# Reshaping a nanobody against a Burkholderia LprI family protein

The starting design is a 117-residue nanobody set against a lysozyme inhibitor LprI family protein from Burkholderia gladioli, whose sequence here may cover just one domain.

Target: MKSVRGRALLTFAVFATDFVAGVSEVPAAGFDCRYAKSHVEKLICADTELSRLDSKLKDLFVKVQNETSGHDGETGTLIDPIGDEQRQWRETVRDRCPDASCLRKAYDARIRQVQEKWSEVLR

Starting design: QVQLVESGGGLVQAGGSLRLSCAASGITLGRYNMAWYRQDPGKQRALVARIAIGGYTFYDDSVKGRFTISRDNAKNTVHLQMNSLKPEDTAVYYCNAEVRSTGAHYWGQGTQVTVSS

Co-folded model of the target and the binder:
């Protein structure tokens, strides 16, 4: 008759030590990276800091757009000043960047610009 | 009842200035997108200047650098400062408030601006 001792080891440390590990998640980009098509979009999705900056810019953009957009009272046409600026910035600045270093500078500058220009809305 | 009442229109010589005022009752102007529109005979009203809830301003290209929209939340008024006036600025000017939640618009009765050569 051989022993029961093999089962006593199952009470180990299972608990307390494991649940702390999963706290930090890398922020995703502000768009769905499964659908990244351009060279620039792929660079953003491959770089943790660029993805974080893109998500930060999206959060600022949505808040400002929600408070400032509207419709023309005569024609019903959309009035979306930050939307127009964001498209122009994306096309003329962001999408002209050849690499991640350029993109980081572009995002830093745009985030600062949005925060300064719409500071009253963002409070 | 919401009311928007314009004032400050009139007759002015070209190169002169006017200051339009829009006083609101029944609403707090700081919670609305506010605008000035103009209407030429036989035409729809056209946007001239807009001040968003956060204070951000937008202008039609024909008036940039000459007109300034501002809001005084303490007095519950919005203004259009019209400088370097031209005969083509002659129109009826309307104050407008946009209700963001519904997309509805309130209109004033309009004030005539006439710029003579």
């Amino acid at each position: 008759m051989k022993s029961v001792r093999g089962r006593a080891l199952l009470t180990f440390a299972v608990f307390a030590t494991d649940f702390v590990a999963g706290v930090s998640e890398v922020p995703a980009a502000g768009f769905d990276c499964r659908y990244a098509k351009s060279h620039v979009e792929k660079l953003i999705c491959a770089d943790t800091e660029l993805s974080r900056l893109d998500s930060k810019l999206k959060d600022l953009f949505v808040k400002v757009q929600n408070e400032t957009s509207g419709h023309d009272g005569e024609t019903g046409t959309l009035i979306d000043p930050i939307g127009d600026e964001q498209r122009q910035w994306r096309e003329t600045v962001r999408d002209r960047c050849p690499d991640a270093s350029c993109l980081r500078k572009a995002y830093d500058a745009r985030i600062r610009q949005v925060q300064e220009k719409w500071s009253e809305v963002l409070r | 009842q919401v009311q928007l009442v314009e004032s400050g229109g009139g007759l002015v010589q070209a190169g002169g200035s006017l200051r339009l005022s829009c006083a609101a009752s029944g609403i707090t102007l700081g919670r609305y997108n506010m605008a000035w529109y103009r209407q030429d005979p036989g035409k729809q009203r056209a946007l001239v200047a807009r001040i968003a809830i956060g204070g951000y301003t937008f202008y039609d290209d024909s008036v940039k650098g000459r007109f300034t929209i501002s809001r005084d939340n303490a007095k519950n008024t919005v203004h259009l400062q019209m400088n370097s006036l031209k005969p083509e600025d002659t129109a009826v000017y309307y104050c407008n408030a946009e209700v963001r939640s519904t997309g509805a618009h309130y209109w004033g009765q309009g004030t005539q601006v006439t710029v003579s050569s």

All structures and shifts in binding here come from computation, not experiment. Numbering is sequential along each chain, with no antibody scheme.

The nanobody's framework meets a target strand and loop: Y37 and W107 lie against target D72 and G73, respectively, and Q44 and R45 against target E74, which forms a salt bridge with R45. In CDR3, E98 and H105 hydrogen-bond to the backbone of target H71, and R100 to that of target N66. In CDR2, R50 and A52 meet target T68, while Y56 rests on target K117 and W118.

Each variant is compared with the reference, the best design so far.

## Y56F+E98L

What does Y56F+E98L do? It brings a large predicted loss. Binder position 56 gives up its hydroxyl, and leucine cannot make E98's hydrogen bond to target H71. Either could matter, but the variant has no reliable placement to inspect.

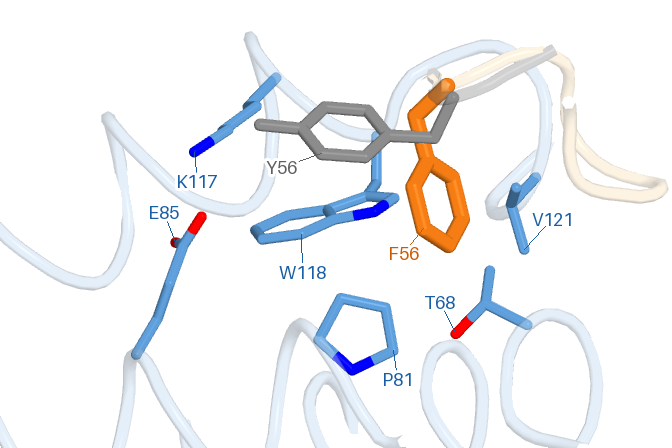
Y56F on the reference pose near target K117 and W118, with the old side chain gray, the new one orange and the target blue. In every panel, a dashed line is a polar contact in that particular model; the discussion ignores those that don't recur across predictions.

## G54A+F58K

How does G54A+F58K fare? The predicted effect is strongly negative, and the pose becomes uncertain. In the binder's CDR2, G54 only grazes target E120 and V121, and F58 has no lasting contact, so the contacts leave this unexplained.

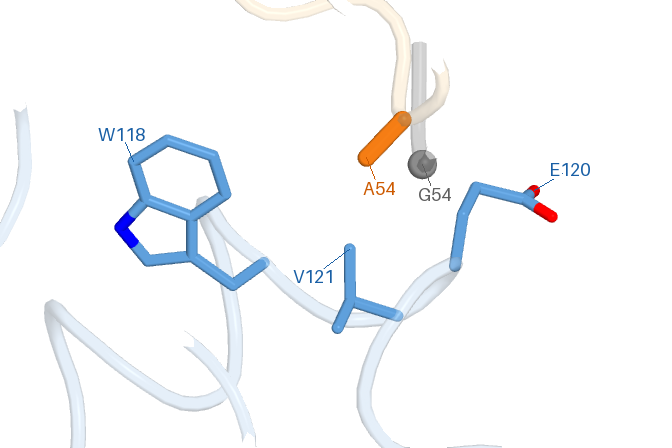
G54A beside target W118, E120 and V121.

## E98Y+H105D

What follows from E98Y+H105D? The pair is predicted to be tolerated, with essentially no change. Both binder positions lose their hydrogen bonds to target H71 and find no stable replacement, but the nanobody sits differently. The tie therefore says little about their value in the original pose, and the reference stays.

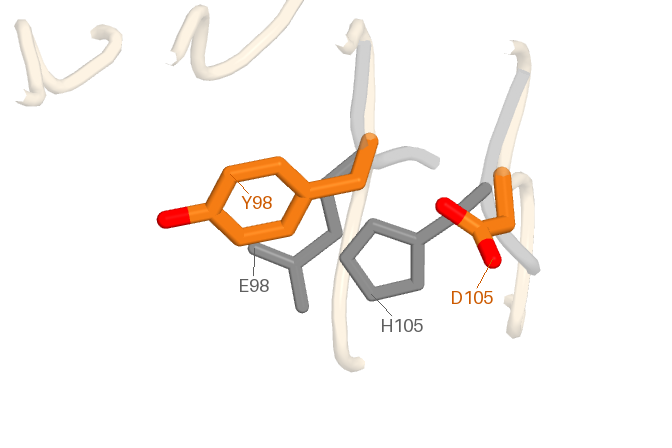
E98Y+H105D with the old binder laid onto the new pose, and no target residue near enough to draw.

## G54S+E98Y

Where does G54S+E98Y lead? To a predicted loss, without a dependable pose. Binder G54 gains a small polar side chain, and a ring replaces the carboxylate that bonds to target H71. The effect of E98Y evidently depends on, or is masked by, its partner swap.

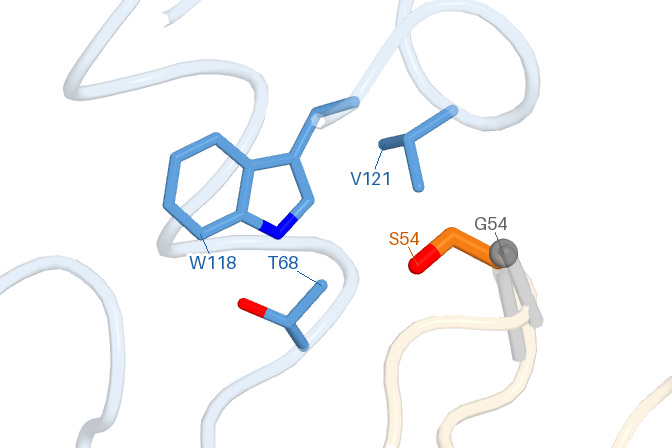
G54S on the reference pose near target T68, W118 and V121.

## N33P+G54S+F58K+H105D

What comes of N33P+G54S+F58K+H105D? The set is predicted to be severely damaging, and its placement is unresolved. Binder N33, in CDR1, skims target E67 through G70, where proline could distort the binder's backbone. H105's bond to target H71 is also at risk, but no single swap can be blamed.

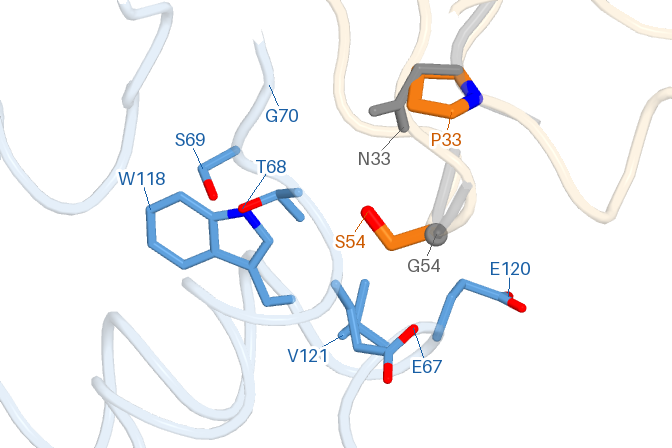
N33P and G54S on the reference pose near target E67 to G70, E120 and V121.

## Y56E+E98S

How does the interface take Y56E+E98S? The result is a large predicted loss, with no trustworthy pose. Glutamate lacks the flat face that binder Y56 offers target W118, and serine may be too short to reach target H71 from binder position 98.

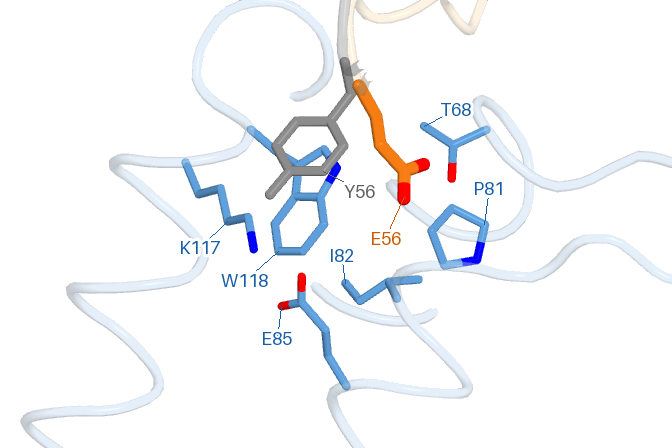
Y56E on the reference pose near target P81, E85, K117 and W118.

## F58K+H105D

What about F58K+H105D by themselves? The predicted effect is negative and the pose doubtful. Aspartate removes the binder's imidazole from beside target H71 and G73, and may be repelled by target D72. The loss is smaller than with N33P+G54S included, suggesting that pair adds its own cost.

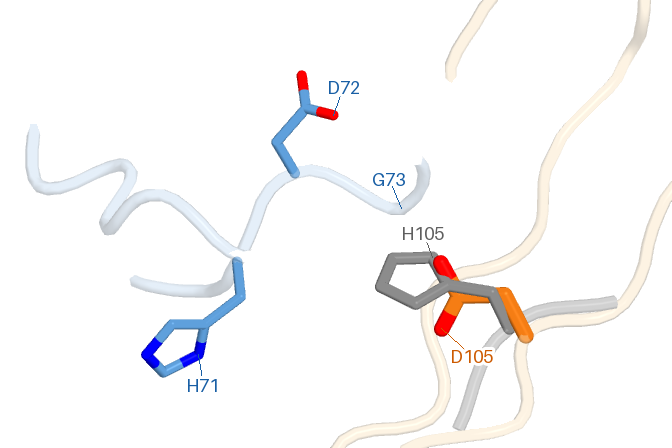
H105D on the reference pose beside target H71, D72 and G73.

## A52Y+E98S

What happens with A52Y+E98S? A large predicted loss follows, and the nanobody finds no settled position. Binder A52 fits against target T68, where tyrosine may be too bulky, while E98S again shortens a hydrogen-bonding side chain.

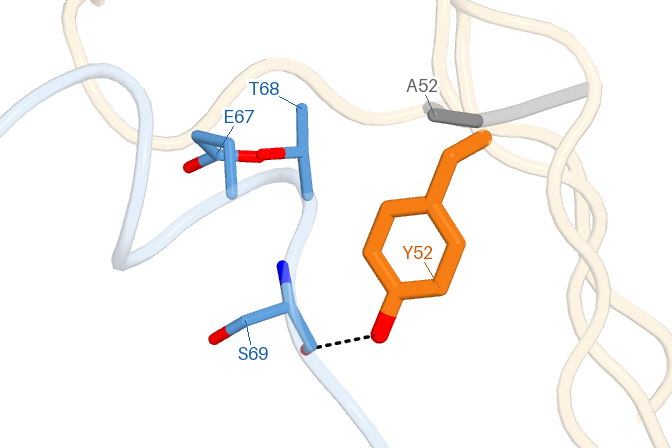
A52Y near target E67, T68 and S69.

## F58M+H105Y

How does F58M+H105Y compare? It is predicted to be highly damaging, with no clear pose. Tyrosine keeps a ring at binder position 105 but relocates the polar group, perhaps spoiling the bond to target H71. Methionine removes the ring at binder position 58, which has no regular contact to lose.

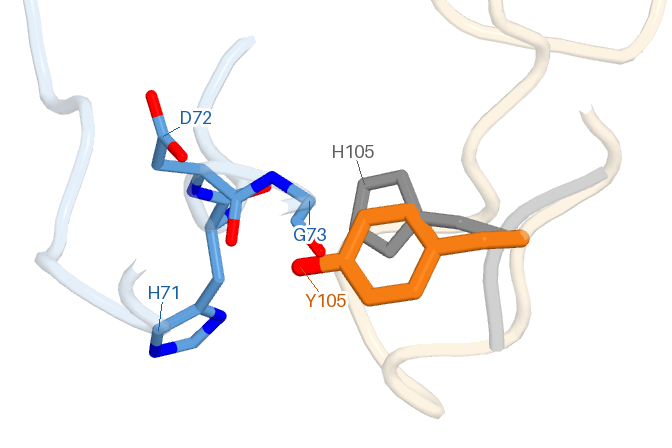
H105Y on the reference pose beside target H71, D72 and G73.

## G54V+Y56E

What is the effect of G54V+Y56E? The predicted effect is sharply negative, and the placement unreliable. The binder's CDR2 gains a branched side chain near target V121 and trades its ring against target W118 for a charge. Both variants containing Y56E fare poorly, though neither isolates it.

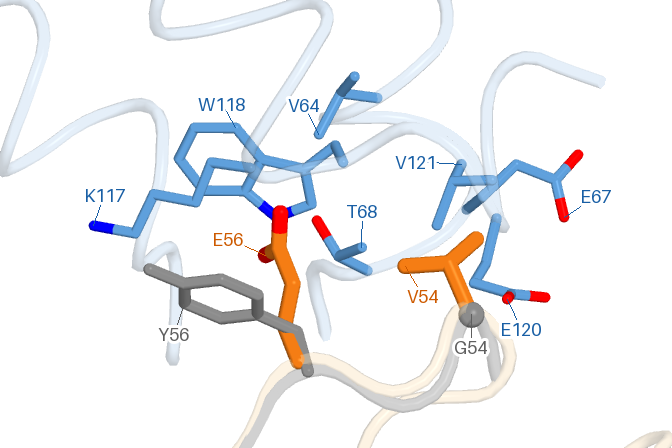
G54V and Y56E on the reference pose near target E67, T68, W118 and V121.

## I53F+F58Y

What does I53F+F58Y bring? A predicted gain, making it the new reference. Binder I53 only brushes target E67, whereas phenylalanine rests against that helical residue, plausibly covering its aliphatic stem. Binder Y58 still makes no lasting contact, but its share cannot be separated.

In this reference, binder N33 and R50 bond to the backbone of target S69, and Y56 lies against target T68, P81 and W118.

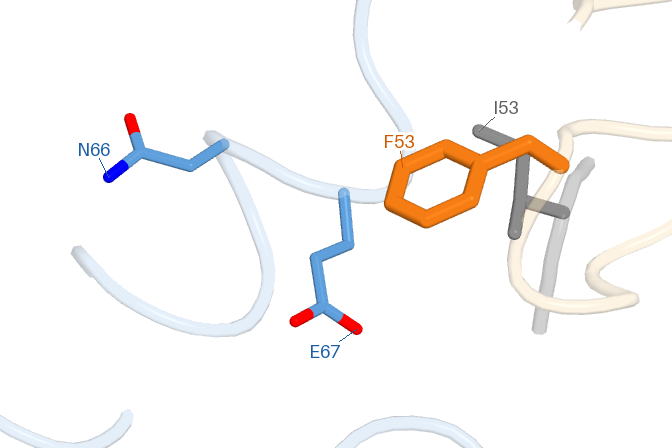
I53F beside target N66 and E67.

## N33T+R50L+F53N+E98I

How does N33T+R50L+F53N+E98I turn out? It gives a large predicted loss and an uncertain pose. The swaps replace three binder side chains that bond to the backbone of target T68, S69 and H71, plus the ring against target E67. Leucine and isoleucine offer no substitute hydrogen bonds, which probably contributes.

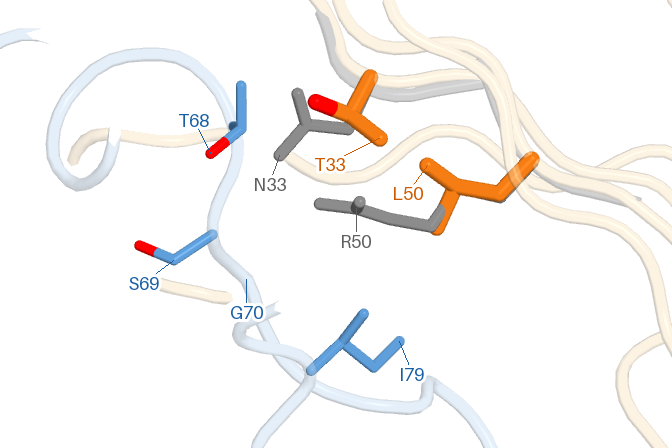
N33T and R50L on the reference pose near target T68, S69, G70 and I79.

## F53R+Y56M+E98Q+H105T

What results from F53R+Y56M+E98Q+H105T? The combination is predicted to be very damaging, with no credible placement. The binder loses its rings against target E67 and W118, and both of its links to target H71 are altered. The individual costs are unknown.

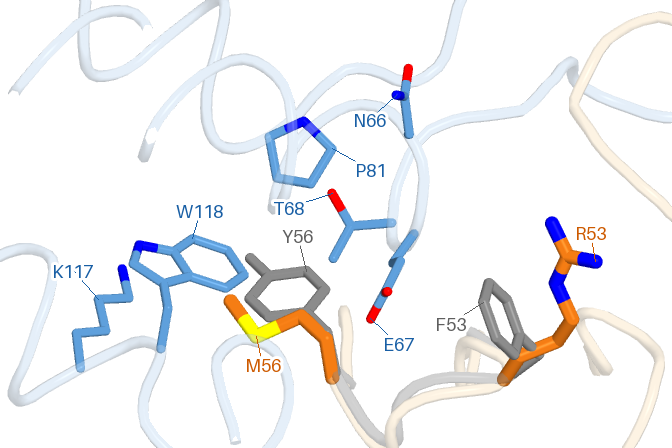
F53R and Y56M on the reference pose near target E67, T68, P81 and W118.

## R50Y+A52L

What changes with R50Y+A52L? The predicted effect is negative. Binder Y50 still touches target I79, and L52 reaches target P81 as well as T68. However, arginine's bonds to the backbone of target T68 and S69 disappear, as does binder N33's bond to S69. Extra nonpolar contact apparently fails to repay them.

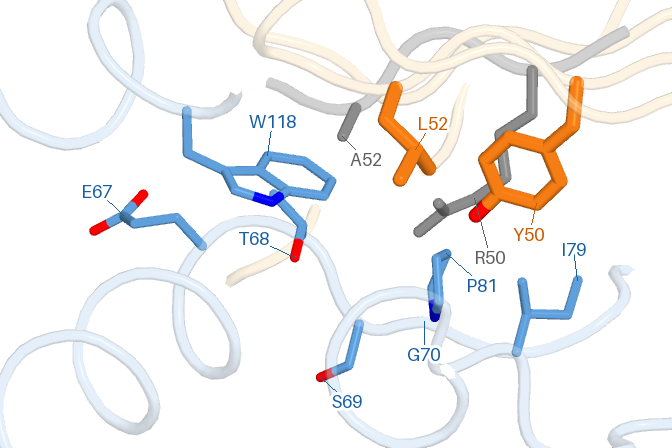
R50Y and A52L near target T68, S69, I79 and P81.

## Y32N+Y56W

Where does Y32N+Y56W leave the design? The pair is predicted to be advantageous and becomes the reference. Binder W56 keeps tyrosine's contacts with target T68, P81 and W118 and adds I79, so the broader indole probably covers this mostly nonpolar patch better. Binder position 32 has no persistent contact either way, though an indirect effect is possible.

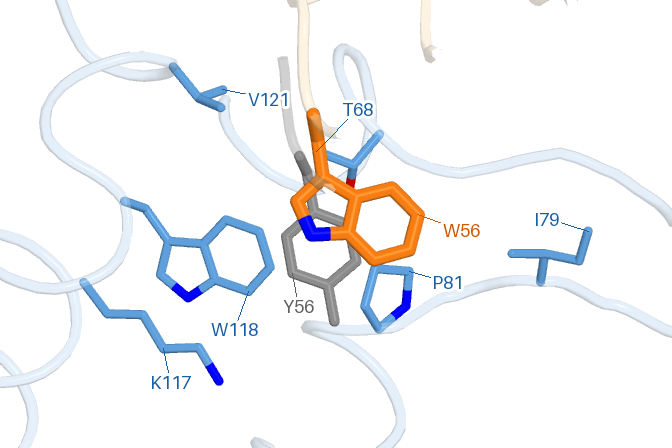
Y56W among target T68, I79, P81 and W118.

## W56F+N96L

How does W56F+N96L perform? It yields a predicted loss. The smaller ring at binder position 56 no longer reaches target I79, consistent with a preference for tryptophan. Binder position 96, in CDR3, merely skims target G73 before and after, but framework R45 also loses its close packing with target E74.

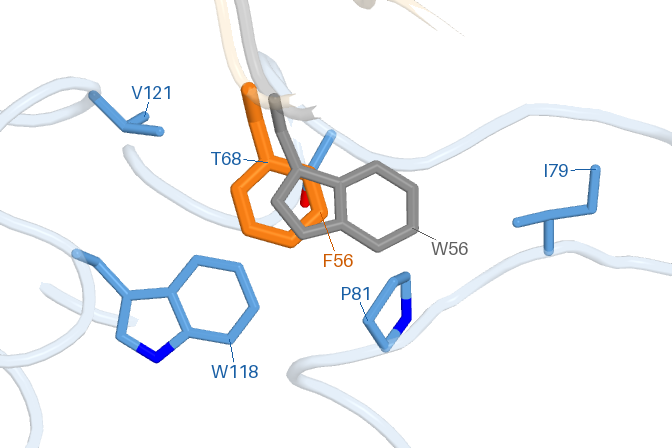
W56F among target T68, I79, P81 and W118.

## R50V+G54I

What does R50V+G54I produce? The predicted loss is large, and the pose cannot be trusted. Valine cannot reproduce binder R50's bonds to target T68 and S69. Binder G54 by now shares a backbone-to-backbone hydrogen bond with target E67, which a branched side chain might disturb.

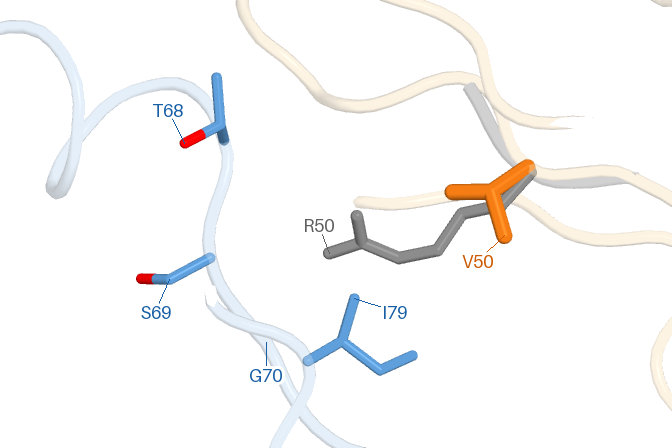
R50V on the reference pose near target T68, S69, G70 and I79.

## L29F+F53I+G54R+V99D

What is the outcome of L29F+F53I+G54R+V99D? A predicted gain, and the variant is carried forward. Binder R54 bonds to target E67 through its backbone, lies against it, and reaches the backbone of target V121. Arginine's length and hydrogen-bond donors may offer what alanine, serine, valine and isoleucine do not, although none is tested alone.

The restored binder I53 only grazes target E67, but A52 moves there from target T68, and the backbones of binder G55 and W56 bond to E67 too. Binder N33 loses its bond to target S69, and R50 its contact with target I79. Binder positions 29 and 99 have no consistent contact before or after.

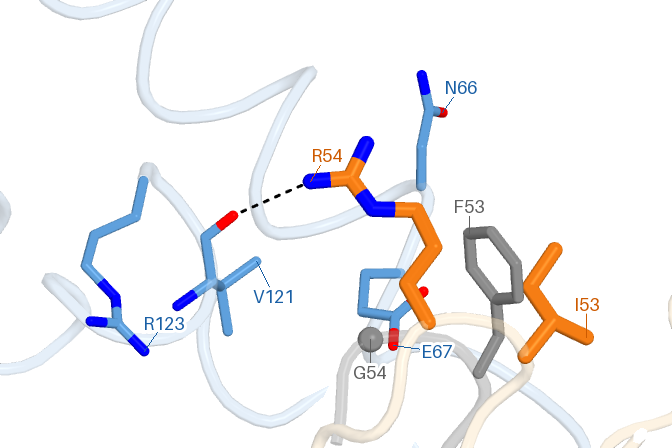
G54R and F53I near target N66, E67, V121 and R123.

## What the target wants

The best design overall carries L29F+Y32N+G54R+Y56W+F58Y+V99D, with a confidently modelled interface and a large predicted gain over the start.

Final design: QVQLVESGGGLVQAGGSLRLSCAASGITFGRNNMAWYRQDPGKQRALVARIAIRGWTYYDDSVKGRFTISRDNAKNTVHLQMNSLKPEDTAVYYCNAEDRSTGAHYWGQGTQVTVSS

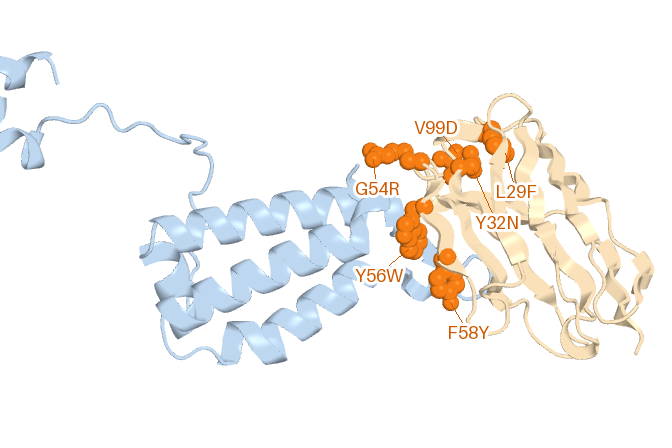
The final complex, with the target pale blue, the binder pale orange and side chains that differ from the start as orange spheres.

The predictions favor polar side chains that meet the target's exposed backbone: binder R50 at target T68 and S69, R100 at N66 and S69, and E98 and H105 at H71. They also favor a CDR2 gathered around target E67, with small A52, an arginine at 54 reaching target V121, and a broad tryptophan at 56 covering target T68, P81, W118 and V121. Binder Y37, Q44, R45 and W107 hold target D72 through E74 in both the starting and final designs, though no swap tests them.

The predictions argue against replacing binder R50 with uncharged side chains, enlarging A52, or removing the ring at 56. Altering E98 or H105 never brings a predicted gain, and the only tie comes with a different pose. Since every variant combines swaps, these preferences are inferred from combinations.